The target is a DUF2007 domain-containing protein from Archaea.

Target sequence: MRRIGGGGSTPSISIGGRPPRSRRGDSSAMEVILFVERASADKLKEILLKDDLVSRANVLFKDAKPLEKEGYYVRILGSEEQCRKALELARDLAEEVSGEERERVLKLLRSEDEEMLSGFSGVFQ

Starting binder sequence: SKEDAFKKLREAAKLFKKKKGDKYPISQITFPFIIKFQKNIPDADVEDLERIKKIVEKVYEEQ

Predicted complex (target, then binder):
């Protein structure tokens, strides 16, 4: 007799349905931009960085002051599942940034990425 | 090869830390390294990106 779905039933049973096997699935990276007001930023950071799934993604909190807003843009780069979970966790704390604002934010962030490596290009080559 | 790219990335992260120290939070550092890695390995997947994050974190923990 076993209750607890026994140890045997745990290993191969996928959570939330079966993982995508036949196609691209989670191999492609997805990038999401959120905006969080300053008062909520510490709480959002704690929630995202403590979540088992989202914490494996790349998450950056960037002060929005250069774009004249009070708060942070949150850059999340990861799997579709990681990004979807982050949006779910952030639902009551932040808004997803889209359209022209998203593109302006990404342009700023990528410019900063290039600037950080400007003295290091030879090492990567 | 992909493994060579990871080795070069680890060495670059060590040199970056040596020169910049703790000037930047780690989360801010990983994105430029991801972009540079993707230029060399255009088919990098999510597991590769997670590995980049872990490499940078480990460099900052050990050094």
């Amino acid at each position: 007799m076993r209750r607890i779905g026994g140890g045997g039933s745990t290993p191969s049973i996928s959570i939330g349905g079966r993982p995508p096997r036949s196609r691209r699935g989670d191999s492609s990276a997805m990038e999401v931009i959120l905006f969080v007001e300053r008062a909520s930023a510490d709480k959002l950071k704690e929630i995202l960085l403590k979540d088992d799934l989202v914490s494996r993604a790349n998450v950056l909190f960037k002060d929005a002051k250069p774009l004249e807003k009070e708060g942070y843009y949150v850059r999340i780069l990861g799997s579709e599942e990681q990004c979807r979970k982050a949006l779910e966790l952030a639902r009551d704390l932040a808004e997803e940034v889209s359209g022209e604002e998203r593109e302006r934010v990404l342009k700023l962030l990528r410019s900063e990425d290039e600037e950080m490596l400007s003295g290091f290009s030879g090492v990567f080559q | 090869s992909k493994e060579d790219a990871f080795k070069k990335l680890r060495e670059a992260a060590k040199l970056f830390k040596k020169k910049k120290g703790d000037k930047y939070p780690i989360s801010q550092i990983t994105f430029p390294f991801i972009i540079k890695f993707q230029k060399n390995i255009p088919d990098a997947d999510v597991e590769d990106l997670e590995r980049i994050k872990k490499i940078v974190e480990k460099v900052y923990e050990e050094q």

All structures and binding effects described here are predicted by computation, not measured in a laboratory.

## Step 1

Does the binder's p.Gln28Leu/p.Phe33Val/p.Ile34Gln variant bind the target more tightly than the starting design?

Prediction: No, binding is far weaker, and the starting design stays. All three changes fall in the binder's second helix, where Gln28 touches target Leu60 and Met116, Phe33 meets target Leu117 and Phe124, and Ile34 meets target Asn58 and Leu77. The variant cannot be placed reliably. Shrinking one hydrophobic side chain and making another polar may be responsible.

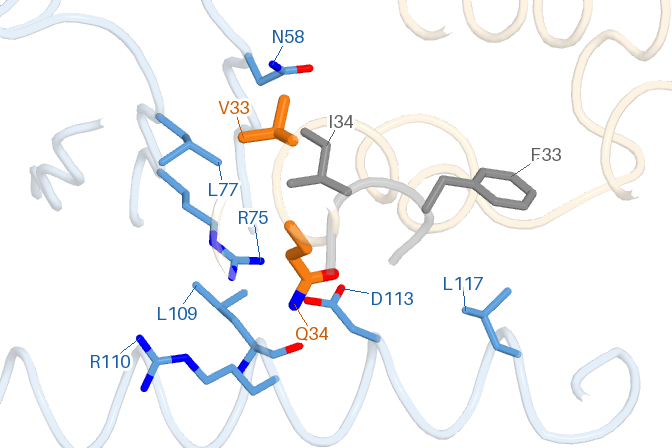
Binder p.Ile34Gln and p.Phe33Val laid onto the earlier pose, with old side chains gray, new ones orange and target residues, including Asn58, Leu77 and Leu117, blue. The close-ups each come from a single predicted structure, whose polar contacts are dashed; only those that persist from model to model count as bonds in the text.

## Step 2

Should I worry that p.Leu15Val/p.Lys36Leu might wreck binding?

Prediction: No, it should enhance it, and this becomes the best design so far. In the first helix, Val15 keeps target Phe120 but gives up Val123. In the second, Leu36 retains the lysine's contacts with target Leu117 and Phe124 and adds Ser121. Binder Lys8 also reaches target Phe124. Leucine plausibly suits this greasy patch better than a charged residue, though neither change is tested alone.

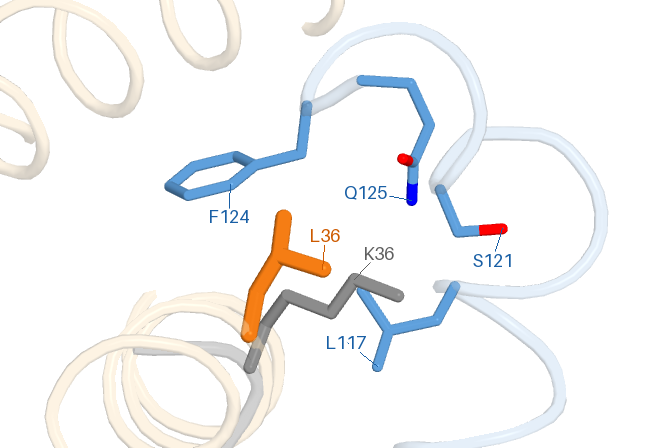
Binder p.Lys36Leu with target Leu117, Ser121 and Phe124.

## Step 3

Is p.Ala12Tyr/p.Pro32Gln/p.Phe33Glu a gain-of-binding variant?

Prediction: No, it loses a great deal of binding and is dropped. In the first helix, Ala12 touches only target Val123, while tyrosine also reaches Leu117, Phe120 and Phe124. However, position 32 loses target Asp113, and binder Phe31 loses target Asn58 and Leu60. Position 33 has no lasting contact before or after. The larger side chains may push the binder out of register.

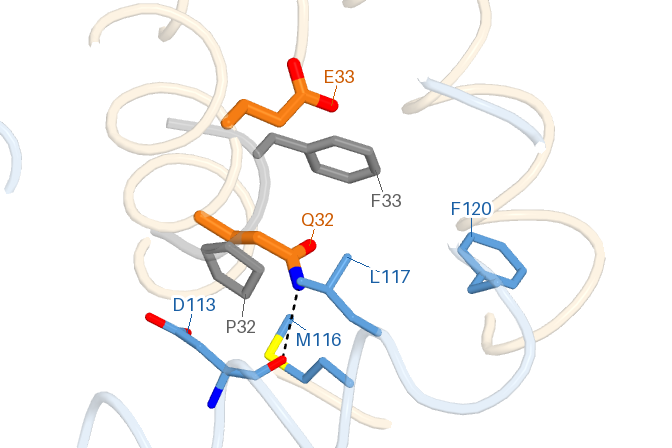
Binder p.Pro32Gln and p.Phe33Glu with target Asp113, Met116, Leu117 and Phe120.

## Step 4

Does p.Tyr24Val/p.Phe33Ile/p.Leu49Ile bind more tightly than the best design so far?

Prediction: No, binding is much weaker, so the step 2 design stays. Binder Tyr24, in a loop, rests against target Met116, a contact valine loses. In the third helix, Leu49 meets target Leu77, whereas isoleucine only grazes Ala29 and Asn58. Position 33 remains out of steady contact. Side chains that branch close to the backbone may lack the reach needed at 24 and 49.

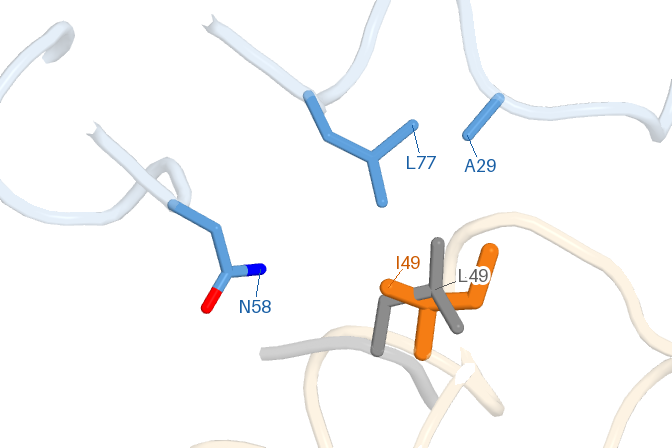
Binder p.Leu49Ile with target Ala29, Asn58 and Leu77.

## Step 5

Could p.Ala12Leu/p.Phe31Asn/p.Glu50Asn ruin binding?

Prediction: Yes, binding worsens sharply, and the changes are discarded. No dependable binding arrangement emerges. Beforehand, binder Ala12 touches target Val123, and Glu50 lies against target Arg56 and hydrogen-bonds to Gln82. Binder Phe31, in the second helix, spans target Asn58, Leu60, Arg75 and Leu77 on the strands. A small polar asparagine seems a poor substitute for that ring, but the three effects cannot be separated.

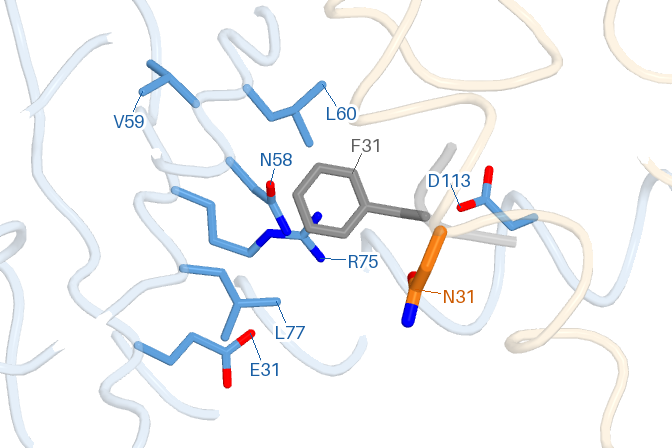
Binder p.Phe31Asn with target Asn58, Leu60, Arg75 and Leu77.

## Step 6

Should p.Phe31Ser be considered a gain-of-binding variant?

Prediction: No, it loses binding heavily and is not kept. This change alone leaves the binder without a credible position on the target. Serine is too short to cover target Leu60 and Leu77 or the stems of Asn58 and Arg75, which suggests that the phenylalanine anchors the interface.

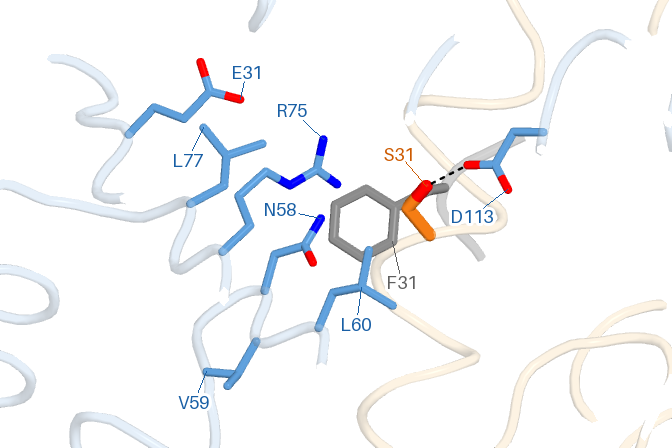
Binder p.Phe31Ser with target Asn58, Leu60, Arg75 and Leu77.

## Step 7

Is the target held more tightly by p.Leu9Lys/p.Thr30Asp/p.Asp45Asn than by the best design so far?

Prediction: No, far less tightly, and the variant is set aside. Its placement is uncertain, so only the old contacts offer clues. Binder Leu9 leans on target Phe124, Thr30 hydrogen-bonds to target Asn58, and Asp45, in a loop, touches target Ser27. New charges at 9 and 30 could be costly to bury.

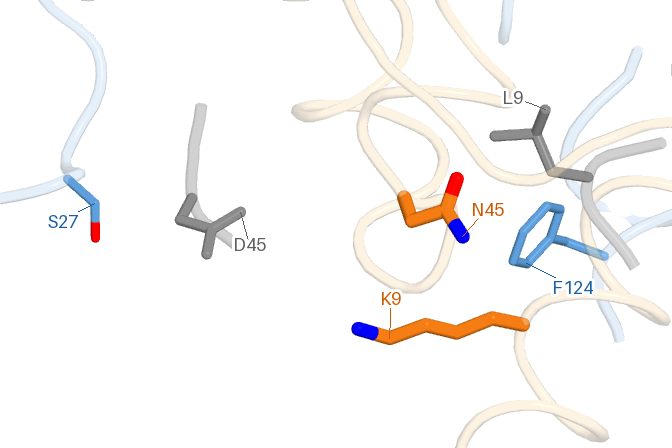
Binder p.Leu9Lys and p.Asp45Asn laid onto the earlier pose, with target Phe124 and Ser27.

## Step 8

Is there reason to fear that p.Phe31Leu harms binding?

Prediction: Yes, binding is much worse, so Phe31 stays. Leucine still meets target Asn58, Arg75 and Leu77 but misses Leu60. Binder Thr30 and Ile35 lose target Asn58 and Asp113 respectively, and new contacts with target Met116 and Phe124 do not compensate. Being hydrophobic is apparently not enough here: the site seems to need the breadth of the ring.

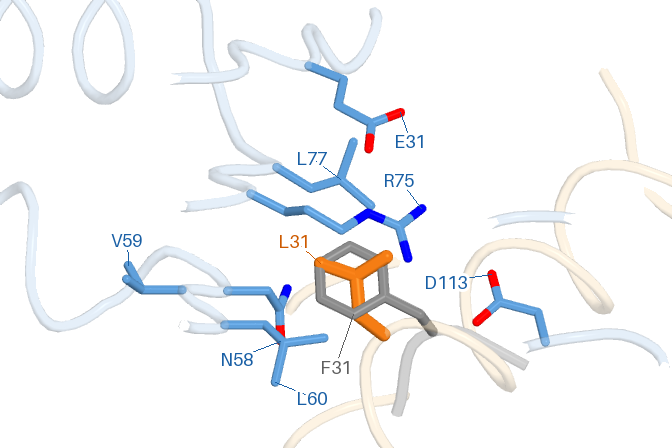
Binder p.Phe31Leu with target Asn58, Leu60, Arg75 and Leu77.

## Step 9

Does p.Lys8Leu/p.Phe31Leu/p.Phe33His count as a gain-of-binding variant?

Prediction: No, the loss is large, and it is dropped. No trustworthy complex is modelled. Beforehand, binder Lys8 touches target Phe124, Phe31 covers the target's strands, and Phe33 has no regular partner. The change at 31 is damaging by itself and could account for the result; the other two do not rescue it.

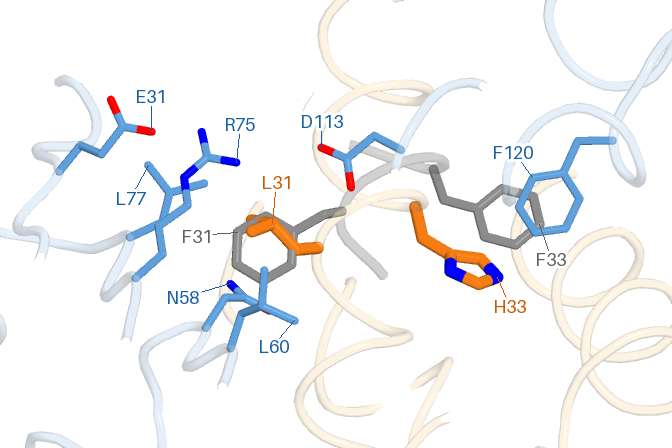
Binder p.Phe31Leu and p.Phe33His with target Leu60, Arg75, Leu77 and Phe120.

## Step 10

Does p.Lys8Arg/p.Tyr24Ile/p.Asp45Val bind more tightly than the best design so far?

Prediction: No, binding is weaker, and the step 2 design stays. Arg8 keeps the lysine's contact with target Phe124 and adds hydrogen bonds to the backbone of Val123 and Gln125. But Ile24 loses target Met116, Val45 only brushes target Ser27, and binder Glu50 leaves target Arg56. These losses may outweigh whatever the arginine offers.

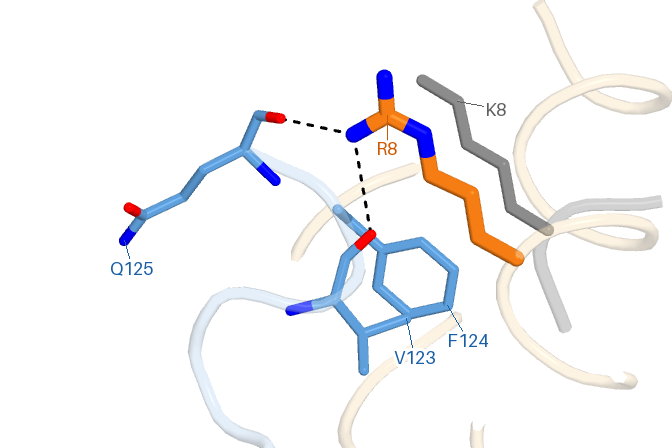
Binder p.Lys8Arg with target Val123, Phe124 and Gln125.

## Step 11

Should I worry that p.Pro32Ala might wreck binding?

Prediction: No, it should improve it, making this the best design so far. Alanine keeps the proline's contacts with target Asp113 and Leu117 but releases Met116. Binder Pro25 now meets target Leu60, and binder Ser27 hydrogen-bonds to target Asn58 and the backbone of Val59, while Thr30 loses its bond to target Asn58.

Alanine restores a backbone NH and may let the second helix settle better. The Ser27 bonds are unlikely to be the whole explanation, since they also form in step 3.

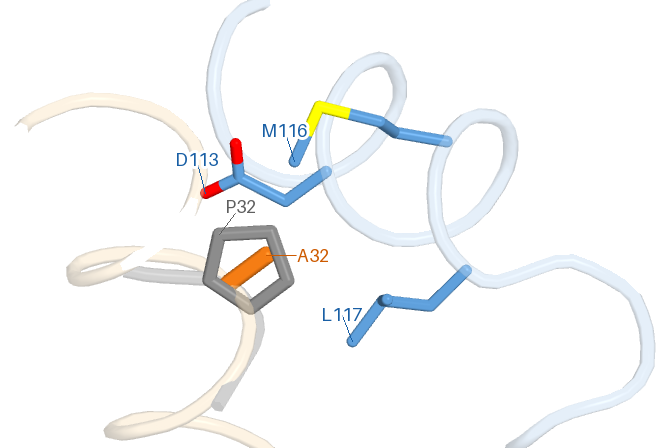
Binder p.Pro32Ala with target Asp113, Met116 and Leu117.

## Step 12

Should p.Ala12Leu/p.Ile35Arg/p.Ile41Val be considered a gain-of-binding variant?

Prediction: Yes, it gains binding and becomes the best design so far. Leu12 keeps target Val123 and extends to Phe120, which binder Lys20 now touches too. In the second helix, Arg35 trades isoleucine's contact with target Asp113 for a salt bridge to Glu114, though it also lies against the like-charged Arg110. Loop position 41 has no stable contact either way. Fuller hydrophobic coverage and the charge pair could both contribute.

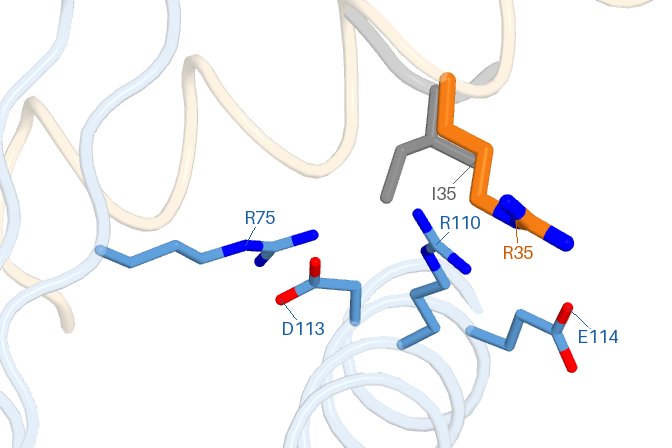
Binder p.Ile35Arg with target Arg110, Asp113 and Glu114.

## Step 13

Does p.Val15Ser/p.Lys53Leu grip the target more tightly than the best design so far?

Prediction: No, binding is far weaker, and neither change is kept. Ser15 retains little of valine's contact with target Phe120. In the third helix, Lys53 hydrogen-bonds to the backbone of target Ser55 and Ala57; leucine's side chain cannot, and only skims that stretch. Binder Phe31 also loses target Asn58 and Leu60. Each change appears to put the wrong polarity at its site.

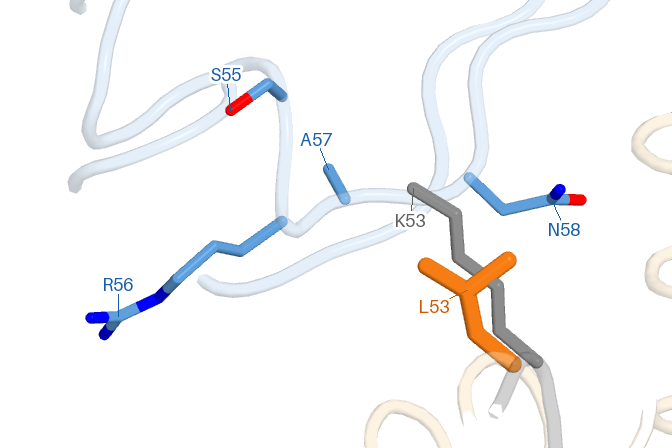
Binder p.Lys53Leu with target Ser55, Arg56, Ala57 and Asn58.

## Step 14

Might p.Tyr24Gln damage binding?

Prediction: Yes, binding worsens, so Tyr24 stays. Glutamine makes only glancing contact with target Met116. Nearby, binder Pro25 loses target Leu60, and binder Ser27 loses its hydrogen bonds to target Asn58 and Val59. Valine and isoleucine also miss the methionine, so the aromatic ring probably supplies the necessary reach and may steady the loop.

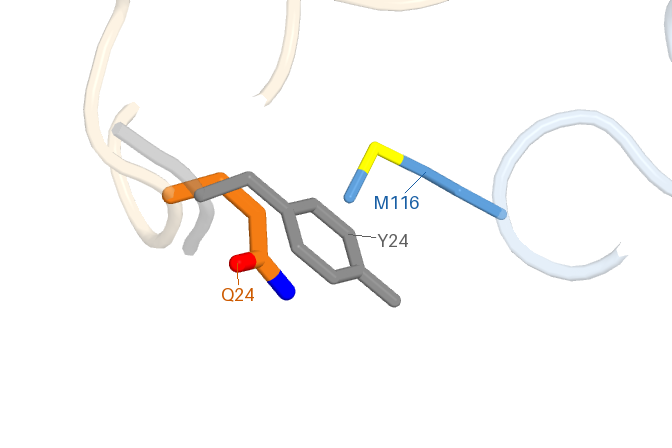
Binder p.Tyr24Gln with target Met116.

## Step 15

Is p.Gln28Glu/p.Ile34Leu a gain-of-binding variant?

Prediction: No, it loses much of its binding and is discarded. Glu28 keeps target Leu60 and forms a salt bridge with Lys62, but gives up Met116. Leu34 keeps target Leu77 and adds Asn58. Meanwhile, binder Pro25 loses target Leu60, and binder Ser27 loses its hydrogen bonds. The start of the second helix may shift, at a cost the new charge pair cannot repay.

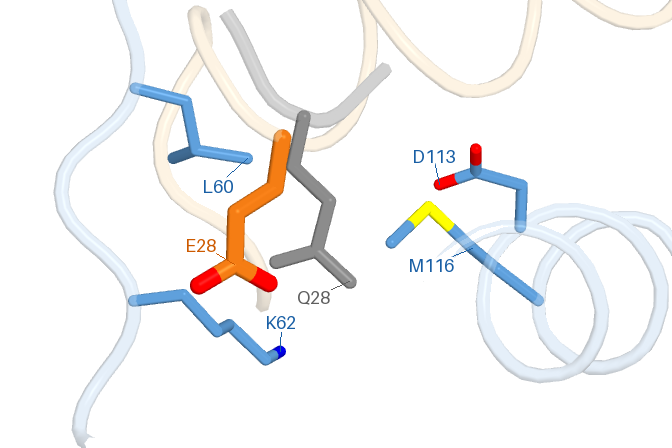
Binder p.Gln28Glu with target Leu60, Lys62 and Met116.

## Step 16

Does p.Leu12Ala/p.Arg35Ile bind more tightly than the best design so far?

Prediction: No, binding is weaker, and the step 12 design stays. Ala12 keeps target Val123 but loses Phe120, as do binder Lys19 and Lys20. Ile35 touches target Arg110 and Asp113 but cannot form the salt bridge to Glu114. Because Val41 remains, this reversal points to Leu12, Arg35 or both as the source of the earlier gain.

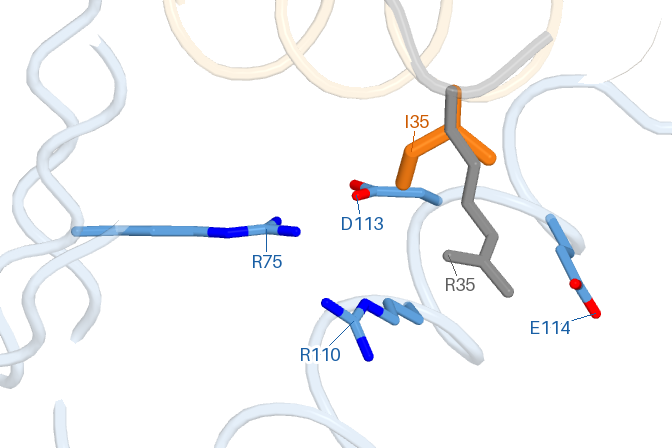
Binder p.Arg35Ile with target Arg110, Asp113 and Glu114.

## Step 17

Should I be concerned about binding with p.Phe16Met/p.Ser27Phe?

Prediction: Yes, binding deteriorates greatly, and the variant is dropped. In the first helix, Phe16 meets target Met116, Leu117 and Phe120; methionine misses Leu117. Binder Phe27 still touches target Leu60 but loses the serine's hydrogen bonds to Asn58 and Val59, and binder Pro25 and Gln28 both leave that leucine. A bulky ring may crowd a spot suited to a small polar residue.

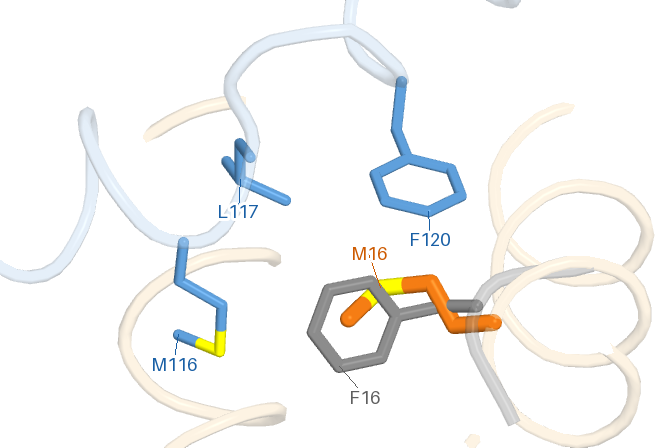
Binder p.Phe16Met with target Met116, Leu117 and Phe120.

## Step 18

Should p.Phe31Leu/p.Ile34Arg be considered a gain-of-binding variant?

Prediction: No, it loses binding badly and is not kept. The binder cannot be positioned with any certainty. Its Phe31 and Ile34 both rest on target Leu77 beforehand, so the variant removes the anchoring ring and brings a charge to the same hydrophobic spot. Leucine at 31 is already harmful alone, leaving the arginine's share unknown.

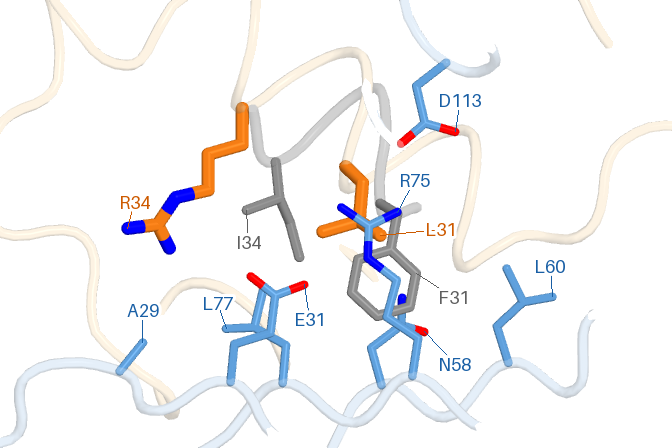
Binder p.Phe31Leu and p.Ile34Arg laid onto the earlier pose, with target Asn58, Leu60, Arg75 and Leu77.

## What the predictions favor

The best design overall comes from step 12 and is predicted to bind far better than the start, with a confidently modelled interface. It carries p.Ala12Leu/p.Leu15Val/p.Pro32Ala/p.Ile35Arg/p.Lys36Leu/p.Ile41Val.

Final binder sequence: SKEDAFKKLRELAKVFKKKKGDKYPISQITFAFIRLFQKNVPDADVEDLERIKKIVEKVYEEQ

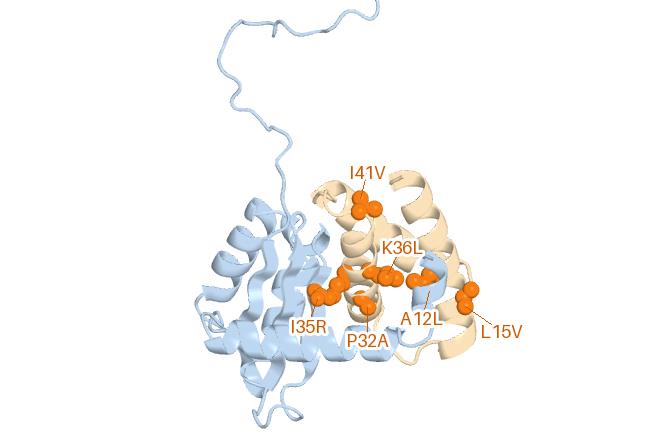
The whole final complex, with the target pale blue, the binder pale orange and side chains that differ from the start as orange spheres.

The predictions favor covering two hydrophobic areas. On the target's strands, around Leu60 and Leu77, the binder needs the broad ring of Phe31, flanked by Ile34 and Leu49. On the target's helical patch of Met116, Leu117, Phe120, Val123 and Phe124, the favored binder residues are aliphatic at 9, 12, 15 and 36 and aromatic at 16 and 24, with a small alanine at 32.

Around these areas, the preferred design matches polar partners: binder Ser27 with target Asn58 and Val59, Arg35 and Lys39 with target Glu114, Glu50 with target Arg56 and Gln82, and Lys53 with the backbone of target Ser55 and Ala57. Many of these preferences rest on combined changes; the firmest are at 24, 31 and 32.

The predictions argue against shrinking binder Phe31, removing the ring at 24, making hydrophobic contact positions polar, or adding a hydrogen bond or salt bridge at the expense of the existing fit.